Side-chain replacements in a nanobody against a Listeria protein

The target is a heavy metal-associated domain-containing protein from Listeria monocytogenes.

Target sequence: MAEKTVYRVDGLSCTNCAGKFEKNVKQLPGVTSATVNFGASRISVEGQTTIEELEEAGAFENLIIRDDQEND

Starting nanobody, numbered sequentially and serving as the first reference: EVQLVESGGGLVQAGGSLRLSCAASGRTDSILAMGWFRQAPGKERTFVARIEFSYDNTYYADSVKGRFTISRDNAKNTVYLQMNSLKPEDTAIYYCAAAARISRYRMKNYWGQGTQVTVSS

Structure prediction before any mutation:
């Protein structure tokens, strides 16, 4: 069963940028679904992935991916 | 800082091939991904291809899939764009780009000066 995990996404500045990131994450191996919550600066991911892969998916949008409970 | 130096551009006939190179220097251990973007006259800069460094995953714009291949040196300091079956619509300035983590909470994009690719019919 795919695990659902929420990550904090710093640097989301526009809905177009959020849409690009969401699309890139959906293309990662091991990811079955992904939904960006732009207003909460979060992404919900089902499947198997890592913060490293998520950061690479958002790298050219200058996004920083963190554990949801990580302090700034 | 990261510096990027492109090479390999030029004039080629339609159907031909070119190989672009981009050498990265400086803080290359901070780079998460590198890629190629292009800008045709009067158009916005658009994505062509990228390679992500953790597992060497590659991604392409639909317009170049099957014709262009991005790869990198095992030392991870140089990426290449092999361009086959070139068309006049591929004519553009090609920019190498790198996305790097510059601190725990900051990412930065670095760009080369660009190299002209001209495809004549």
């Amino acid at each position: 069963m795919a695990e659902k995990t929420v990550y904090r996404v710093d640097g989301l500045s526009c809905t177009n940028c959020a849409g690009k990131f969401e699309k890139n994450v959906k293309q990662l191996p091991g990811v079955t679904s992904a939904t960006v919550n732009f207003g909460a600066s979060r992404i919900s991911v089902e499947g198997q992935t890592t913060i490293e892969e998520l950061e690479e998916a958002g790298a050219f949008e200058n996004l920083i991916i963190r554990d949801d409970q990580e302090n700034d | 800082e990261v510096q990027l130096v492109e090479s390999g551009g030029g004039l080629v006939q339609a159907g031909g091939s070119l190989r672009l190179s981009c050498a990265a220097s400086g803080r290359t251990d901070s780079i998460l991904a590198m890629g190629w973007f292009r800008q045709a006259p009067g158009k916005e800069r658009t994505f062509v291809a990228r390679i992500e460094f953790s597992y060497d995953n590659t991604y392409y714009a639909d317009s170049v899939k099957g014709r262009f291949t991005i790869s990198r040196d095992n030392a991870k300091n140089t990426v290449y764009l092999q361009m086959n079956s070139l068309k006049p619509e591929d004519t553009a300035i090609y920019y190498c780009a790198a996305a790097a983590r510059i601190s725990r909470y900051r990412m930065k994009n670095y760009w080369g000066q660009g190299t002209q690719v001209t495809v004549s019919s």

All structures and binding changes here are computed predictions, not laboratory measurements.

The binder's F53, in CDR2, only grazes target E56. Is F53→R likely to strengthen binding?

Result: Yes, likely, and this becomes the reference. The arginine also just brushes E56, but binder L32 gains contact with target E55 and A59, and binder N109 hydrogen-bonds to target N62. A positive charge plausibly suits this glutamate-rich helix.

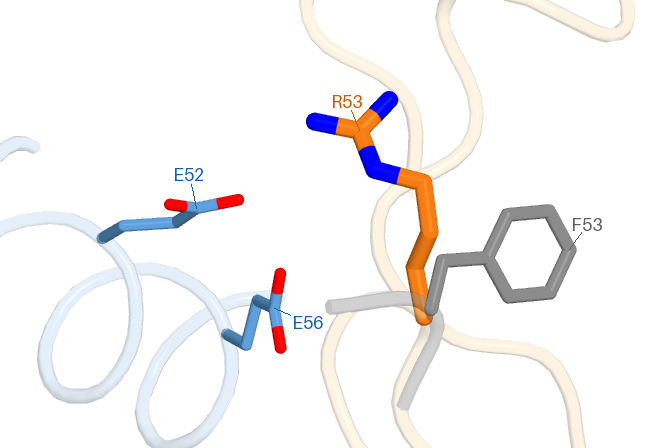
F53→R near target E52 and E56, with the old side chain gray, the new one orange and target residues blue. Each close-up shows one of several predicted models, with close polar atoms joined by dashes; the text follows the consensus of the predictions, so the two can differ.

R50 in CDR2 hydrogen-bonds to target N24 and rests against N24 and F60. After R50→L, is the binder predicted to bind more or less avidly?

Result: Apparently neither, so the reference stays. Leucine keeps only the F60 contact, suggesting that the bond to N24 is dispensable.

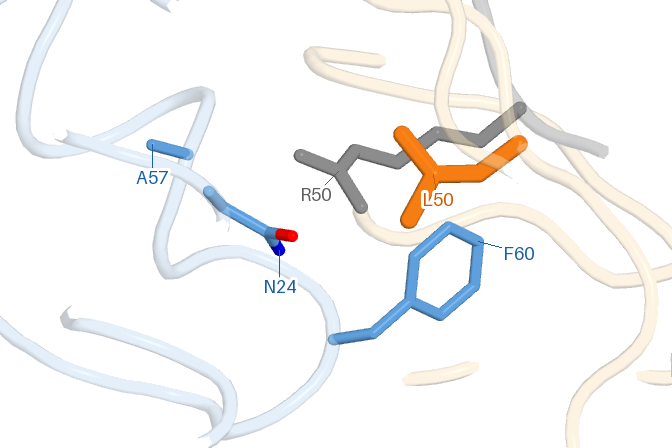
R50→L with target N24, A57 and F60.

A99 in CDR3 sits against target A59 and F60. Is predicted binding enhanced by A99→K?

Result: No, greatly diminished, and the design is dropped. The complex cannot be modelled reliably. A long, charged side chain probably fits badly in this close, nonpolar spot.

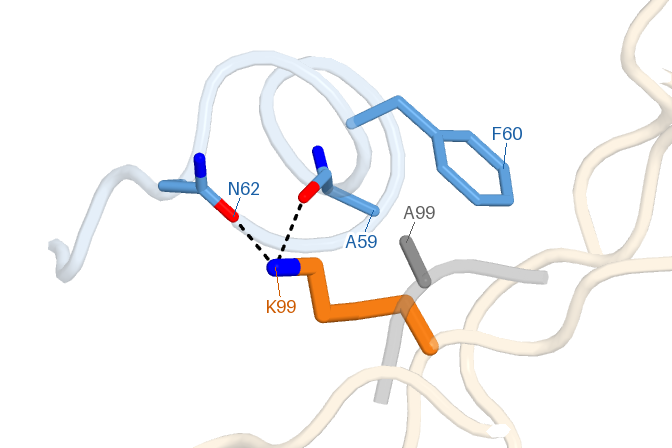
A99→K with target A59, F60 and N62.

Y55 in CDR2 leans on target E53, while R104 in CDR3 forms salt bridges with target E70 and D72. Is Y55→Q + R104→G likely to strengthen binding?

Result: No, probably neutral, and neither replacement is kept. Glutamine hydrogen-bonds to E53, and glycine only skims target I64 and R66. Either the salt bridges matter little or the new bond offsets their loss.

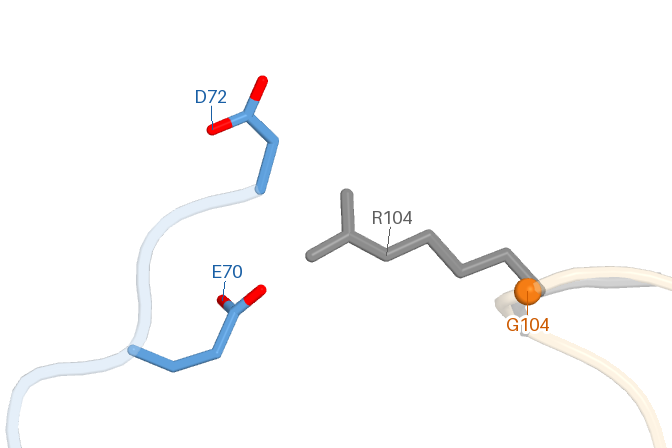
R104→G with target E70 and D72.

Binder R50 touches target N24 and F60, and binder A99 meets A59 and F60. N109 in CDR3 lies against F60, hydrogen-bonding to its backbone and to target N62. After R50→Y + A99→Y + N109→W, is binding expected to be more or less avid?

Result: Much less avid, it seems, so the reference stands. No dependable binding arrangement emerges. Three large rings may crowd F60, though their effects cannot be separated.

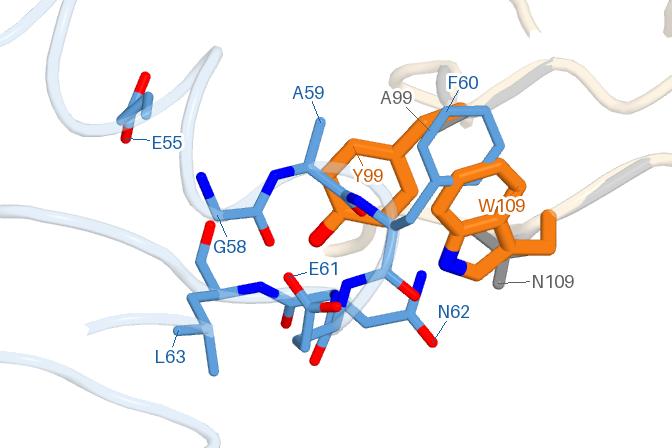
N109→W and A99→Y laid onto the reference's pose, with target E55 and G58 through L63.

In CDR1, L32 contacts target E55, E56 and A59, and G35 is just within reach of target F60. N57 in CDR2 touches target P29. Is predicted binding enhanced by L32→D + G35→K + N57→R?

Result: No, sharply diminished, and all three are discarded. The binder's placement becomes uncertain. Aspartate could repel the glutamates and lysine could crowd F60, but no single cause is established.

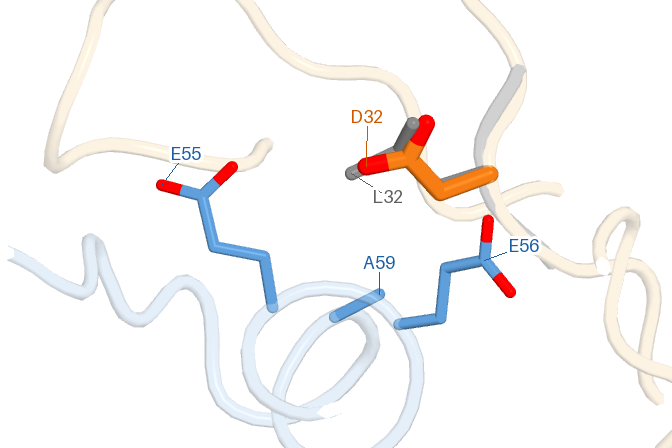
L32→D laid onto the reference's pose, with target E55, E56 and A59.

Binder Y55 rests on target E53, and M107 in CDR3 covers target A59, N62 and I64. Is Y55→R + M107→L likely to strengthen binding?

Result: Yes, likely, and both enter the reference. Arginine forms a salt bridge with E53 and reaches target P29, while leucine keeps methionine's partners. The charge pair is an appealing explanation, but a better leucine fit could also contribute.

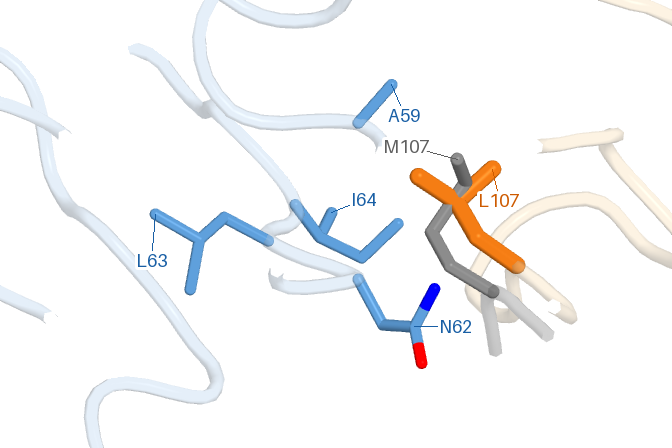
M107→L with target A59, N62, L63 and I64.

S54 in CDR2 hydrogen-bonds to target E52 and E56, with a backbone bond to E56 as well. After S54→T, is predicted binding more or less avid?

Result: Apparently neither, and serine stays. Threonine preserves those bonds and adds contact with target E53. The hydroxyl that both residues share may be what counts.

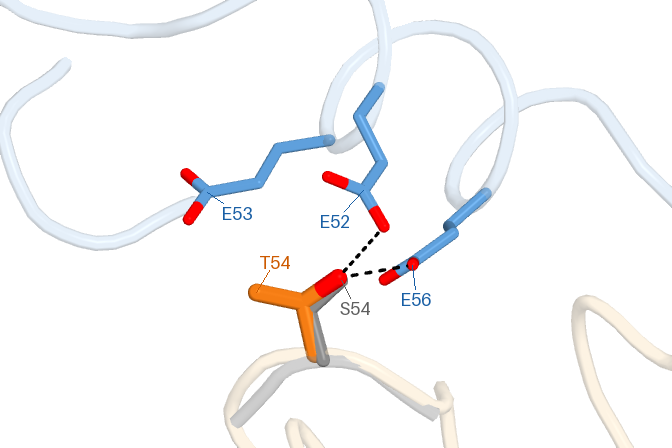
S54→T with target E52, E53 and E56.

Binder G35 makes only glancing contact with target F60. Is predicted binding enhanced by G35→Q?

Result: No, severely diminished, so glycine remains. The prediction finds no convincing fit. There may be no room for so long a side chain here, which would also agree with the earlier design containing G35→K.

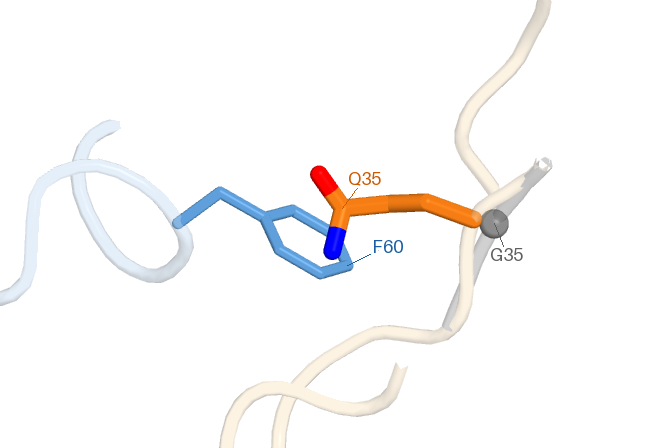
G35→Q laid onto the reference's pose, with target F60.

Binder L32 now rests on target A59, and A97 in CDR3 touches target F60. Is L32→F + A97→V likely to strengthen binding?

Result: No, it probably weakens it greatly, and the pair is dropped. Phenylalanine reaches target E55, E56 and A59, and valine still meets F60. However, binder R50 loses target N24 and binder A99 loses A59, so the added bulk may shift the interface.

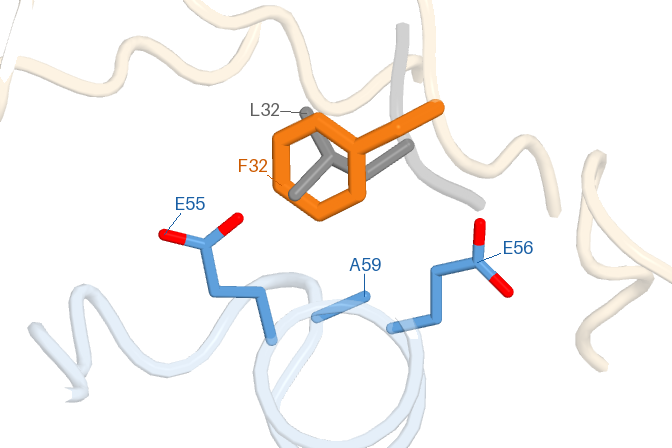
L32→F with target E55, E56 and A59.

Binder R50 contacts target N24 and F60, binder N57 touches P29, and binder A99 adjoins A59 and F60. After R50→K + N57→D + A99→V, is binding expected to be more or less avid?

Result: Far less avid, it seems, and nothing is carried forward. The modelled complex is too uncertain to read. Enlarging position 99 is again a suspect, though the other replacements could share responsibility.

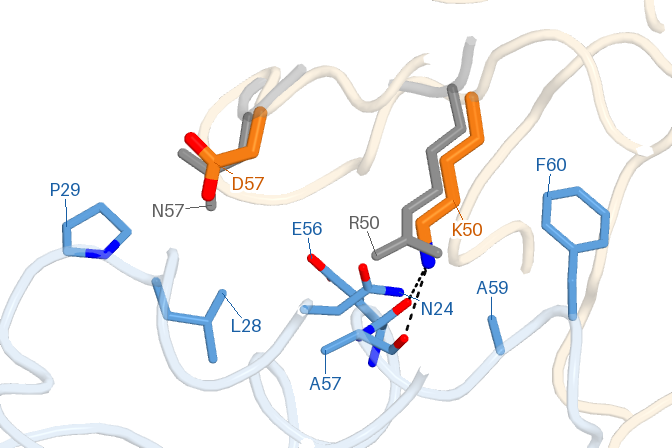
R50→K and N57→D with target N24, L28, P29, E56, A57, A59 and F60.

Binder A97 meets target F60, and Y105 in CDR3 lies against target R66. Is predicted binding enhanced by A97→V + Y105→F?

Result: No, essentially unaltered, and the reference holds. Both positions keep their partners, although binder R50 loosens from target N24 and binder L107 from A59. The tyrosine hydroxyl looks unnecessary. Valine seems tolerated too, pointing toward L32→F as the trouble in the earlier pair.

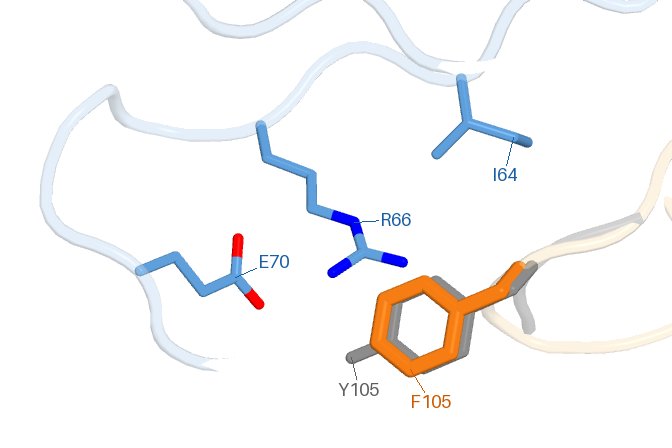
Y105→F with target I64, R66 and E70.

Binder R53 brushes target E56, Y59 in CDR2 touches target Q27, and binder L107 covers A59, N62 and I64. Is R53→L + Y59→F + L107→N likely to strengthen binding?

Result: No, it probably weakens it considerably, so none is kept. Positions 53 and 59 retain their contacts, but asparagine gives up target A59 and I64 while bonding to the L63 backbone. Binder R104 gains a salt bridge to target E70, whereas binder R55 loses P29 and binder N109 its bond to N62. Removing both a positive charge and nonpolar contact could explain the decline.

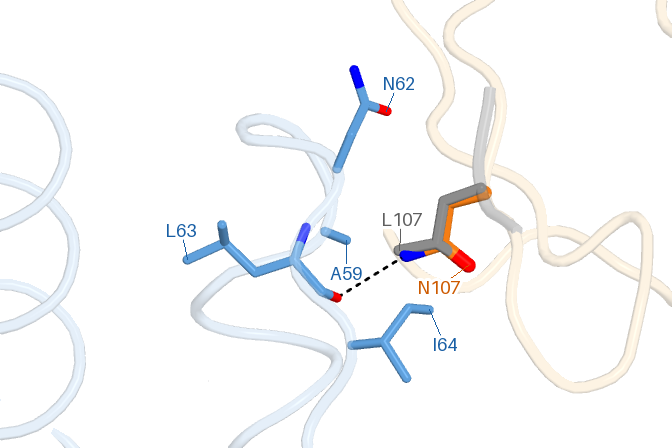
L107→N with target A59, N62, L63 and I64.

Binder R50 contacts target N24 and F60, and binder S54 bonds to target E52 and E56. The binder's own E52, in CDR2, presses against the like-charged target E56. After R50→L + E52→L + S54→T, is predicted binding more or less avid?

Result: More avid, it seems, and all three join the reference. Binder L50 keeps F60, L52 nestles against target E56 and A57, and T54 holds E56 and touches E53 but loses the bond to target E52. Binder Y59 now contacts N24 and hydrogen-bonds to its backbone. R50→L and S54→T each looked neutral alone, so relief of charge repulsion by E52→L is the likeliest reason, though it was not tested by itself.

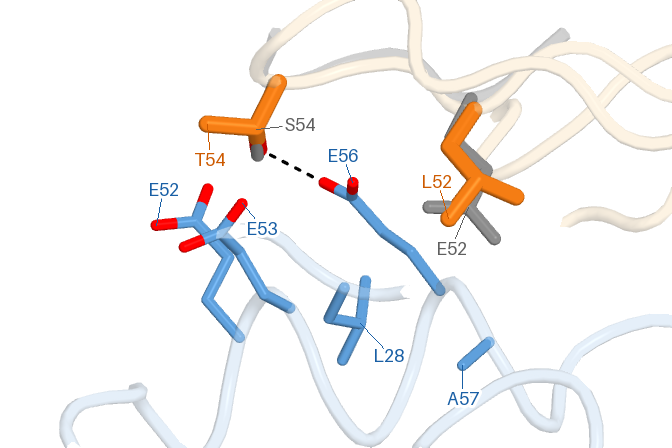
S54→T and E52→L with target L28, E52, E53, E56 and A57.

Binder L32 touches target E56 and A59, and binder L52 touches E56 and A57. Binder Y59 lies along target N24 and Q27, bonding to the N24 backbone. Is predicted binding enhanced by L32→M + L52→I + Y59→W?

Result: No, strongly diminished, and the reference is retained. Tryptophan adds contact with target L28 and a hydrogen bond to Q27, but methionine trades A59 for E55 and isoleucine loses A57. Binder T54 shifts from target E53 toward E52 and E56. Close contact with the two alanines may matter more than the additions.

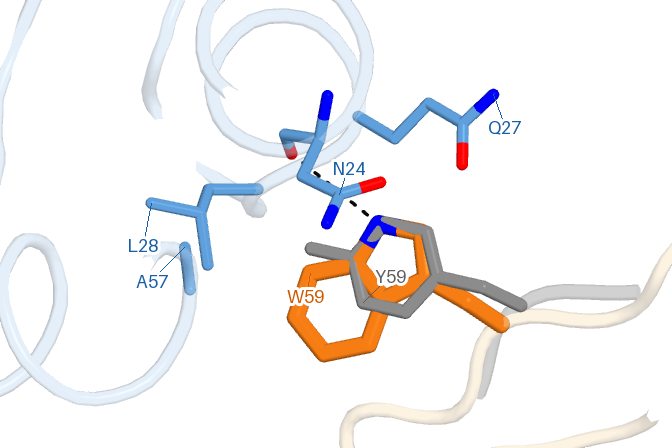
Y59→W with target N24, Q27, L28 and A57.

Binder T54 touches target E53 and bonds to E56, A98 in CDR3 grazes target F60, and binder L107 covers A59, N62 and I64. Is T54→S + A98→S + L107→W likely to strengthen binding?

Result: No, it probably weakens it a great deal, and the design is set aside. S54 loses E53, and S98 still only grazes F60. Tryptophan adds target E55 and backbone bonds to N62 and L63, yet binder L32 loses A59 and binder N109 no longer rests against F60. The large ring may displace its neighbors.

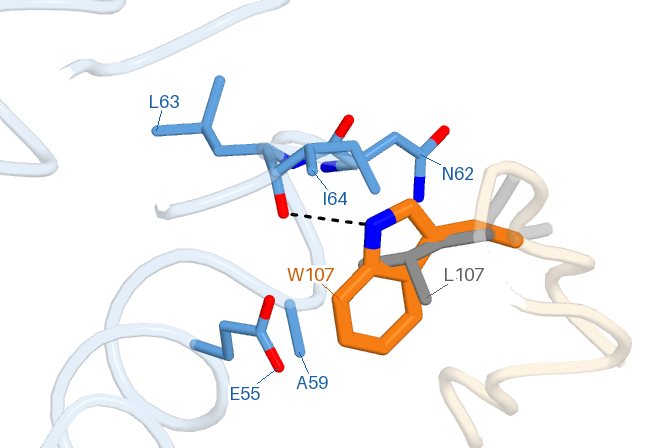
L107→W with target E55, A59, N62, L63 and I64.

D56 in CDR2 has no consistent contact with the target. After D56→G, is predicted binding more or less avid?

Result: Apparently neither, so aspartate stays. Glycine makes no lasting contact either, as fits a position outside the interface.

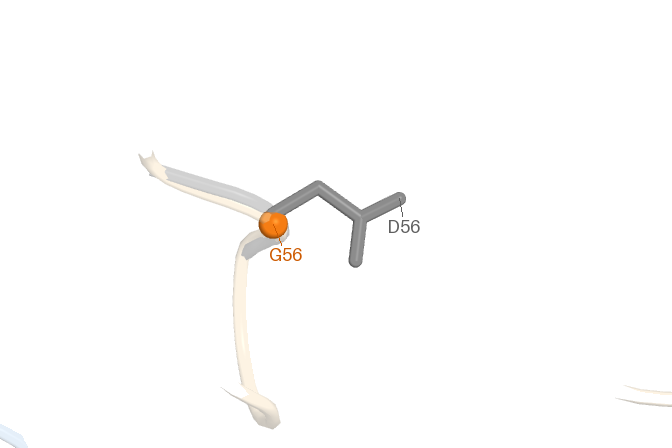
D56→G, with no target residue near enough to draw.

The best design overall carries R50→L + E52→L + F53→R + S54→T + Y55→R + M107→L and is predicted to bind far better than the start, with a confidently modelled interface.

Final sequence: EVQLVESGGGLVQAGGSLRLSCAASGRTDSILAMGWFRQAPGKERTFVALILRTRDNTYYADSVKGRFTISRDNAKNTVYLQMNSLKPEDTAIYYCAAAARISRYRLKNYWGQGTQVTVSS

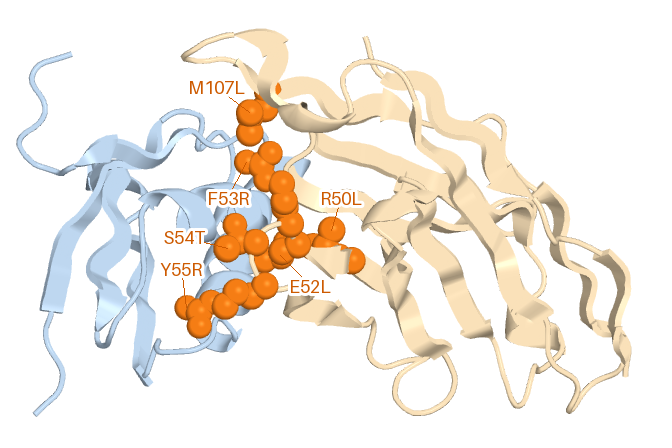
The final complex, with the target pale blue, the binder pale orange and the changed side chains as orange spheres.

The predictions favor a snug, largely nonpolar pocket for target F60, lined by binder A33, F37, L50, A97 and A99, with N109 bonding to the F60 backbone and target N62. Binder G35 and A99 are best left small, since long polar side chains at either were very costly. Leucines at binder positions 32, 52 and 107 cover target A57, A59 and I64, and designs with bulkier or polar residues at 32 or 107 fared poorly, though always alongside other replacements.

Along the target's acidic helix, the predictions favor positive charges and hydrogen-bond donors. In the final model, binder R53 pairs with target E56, R55 with E53 and R101 with E55, while T54 bonds to E56. At the edges, binder Y59 meets target N24 and Q27, and an aromatic ring at binder 105 rests on target R66. Avoid negative charge facing the glutamates, and avoid bulk that adds contacts while disturbing the fit around target A59 and F60.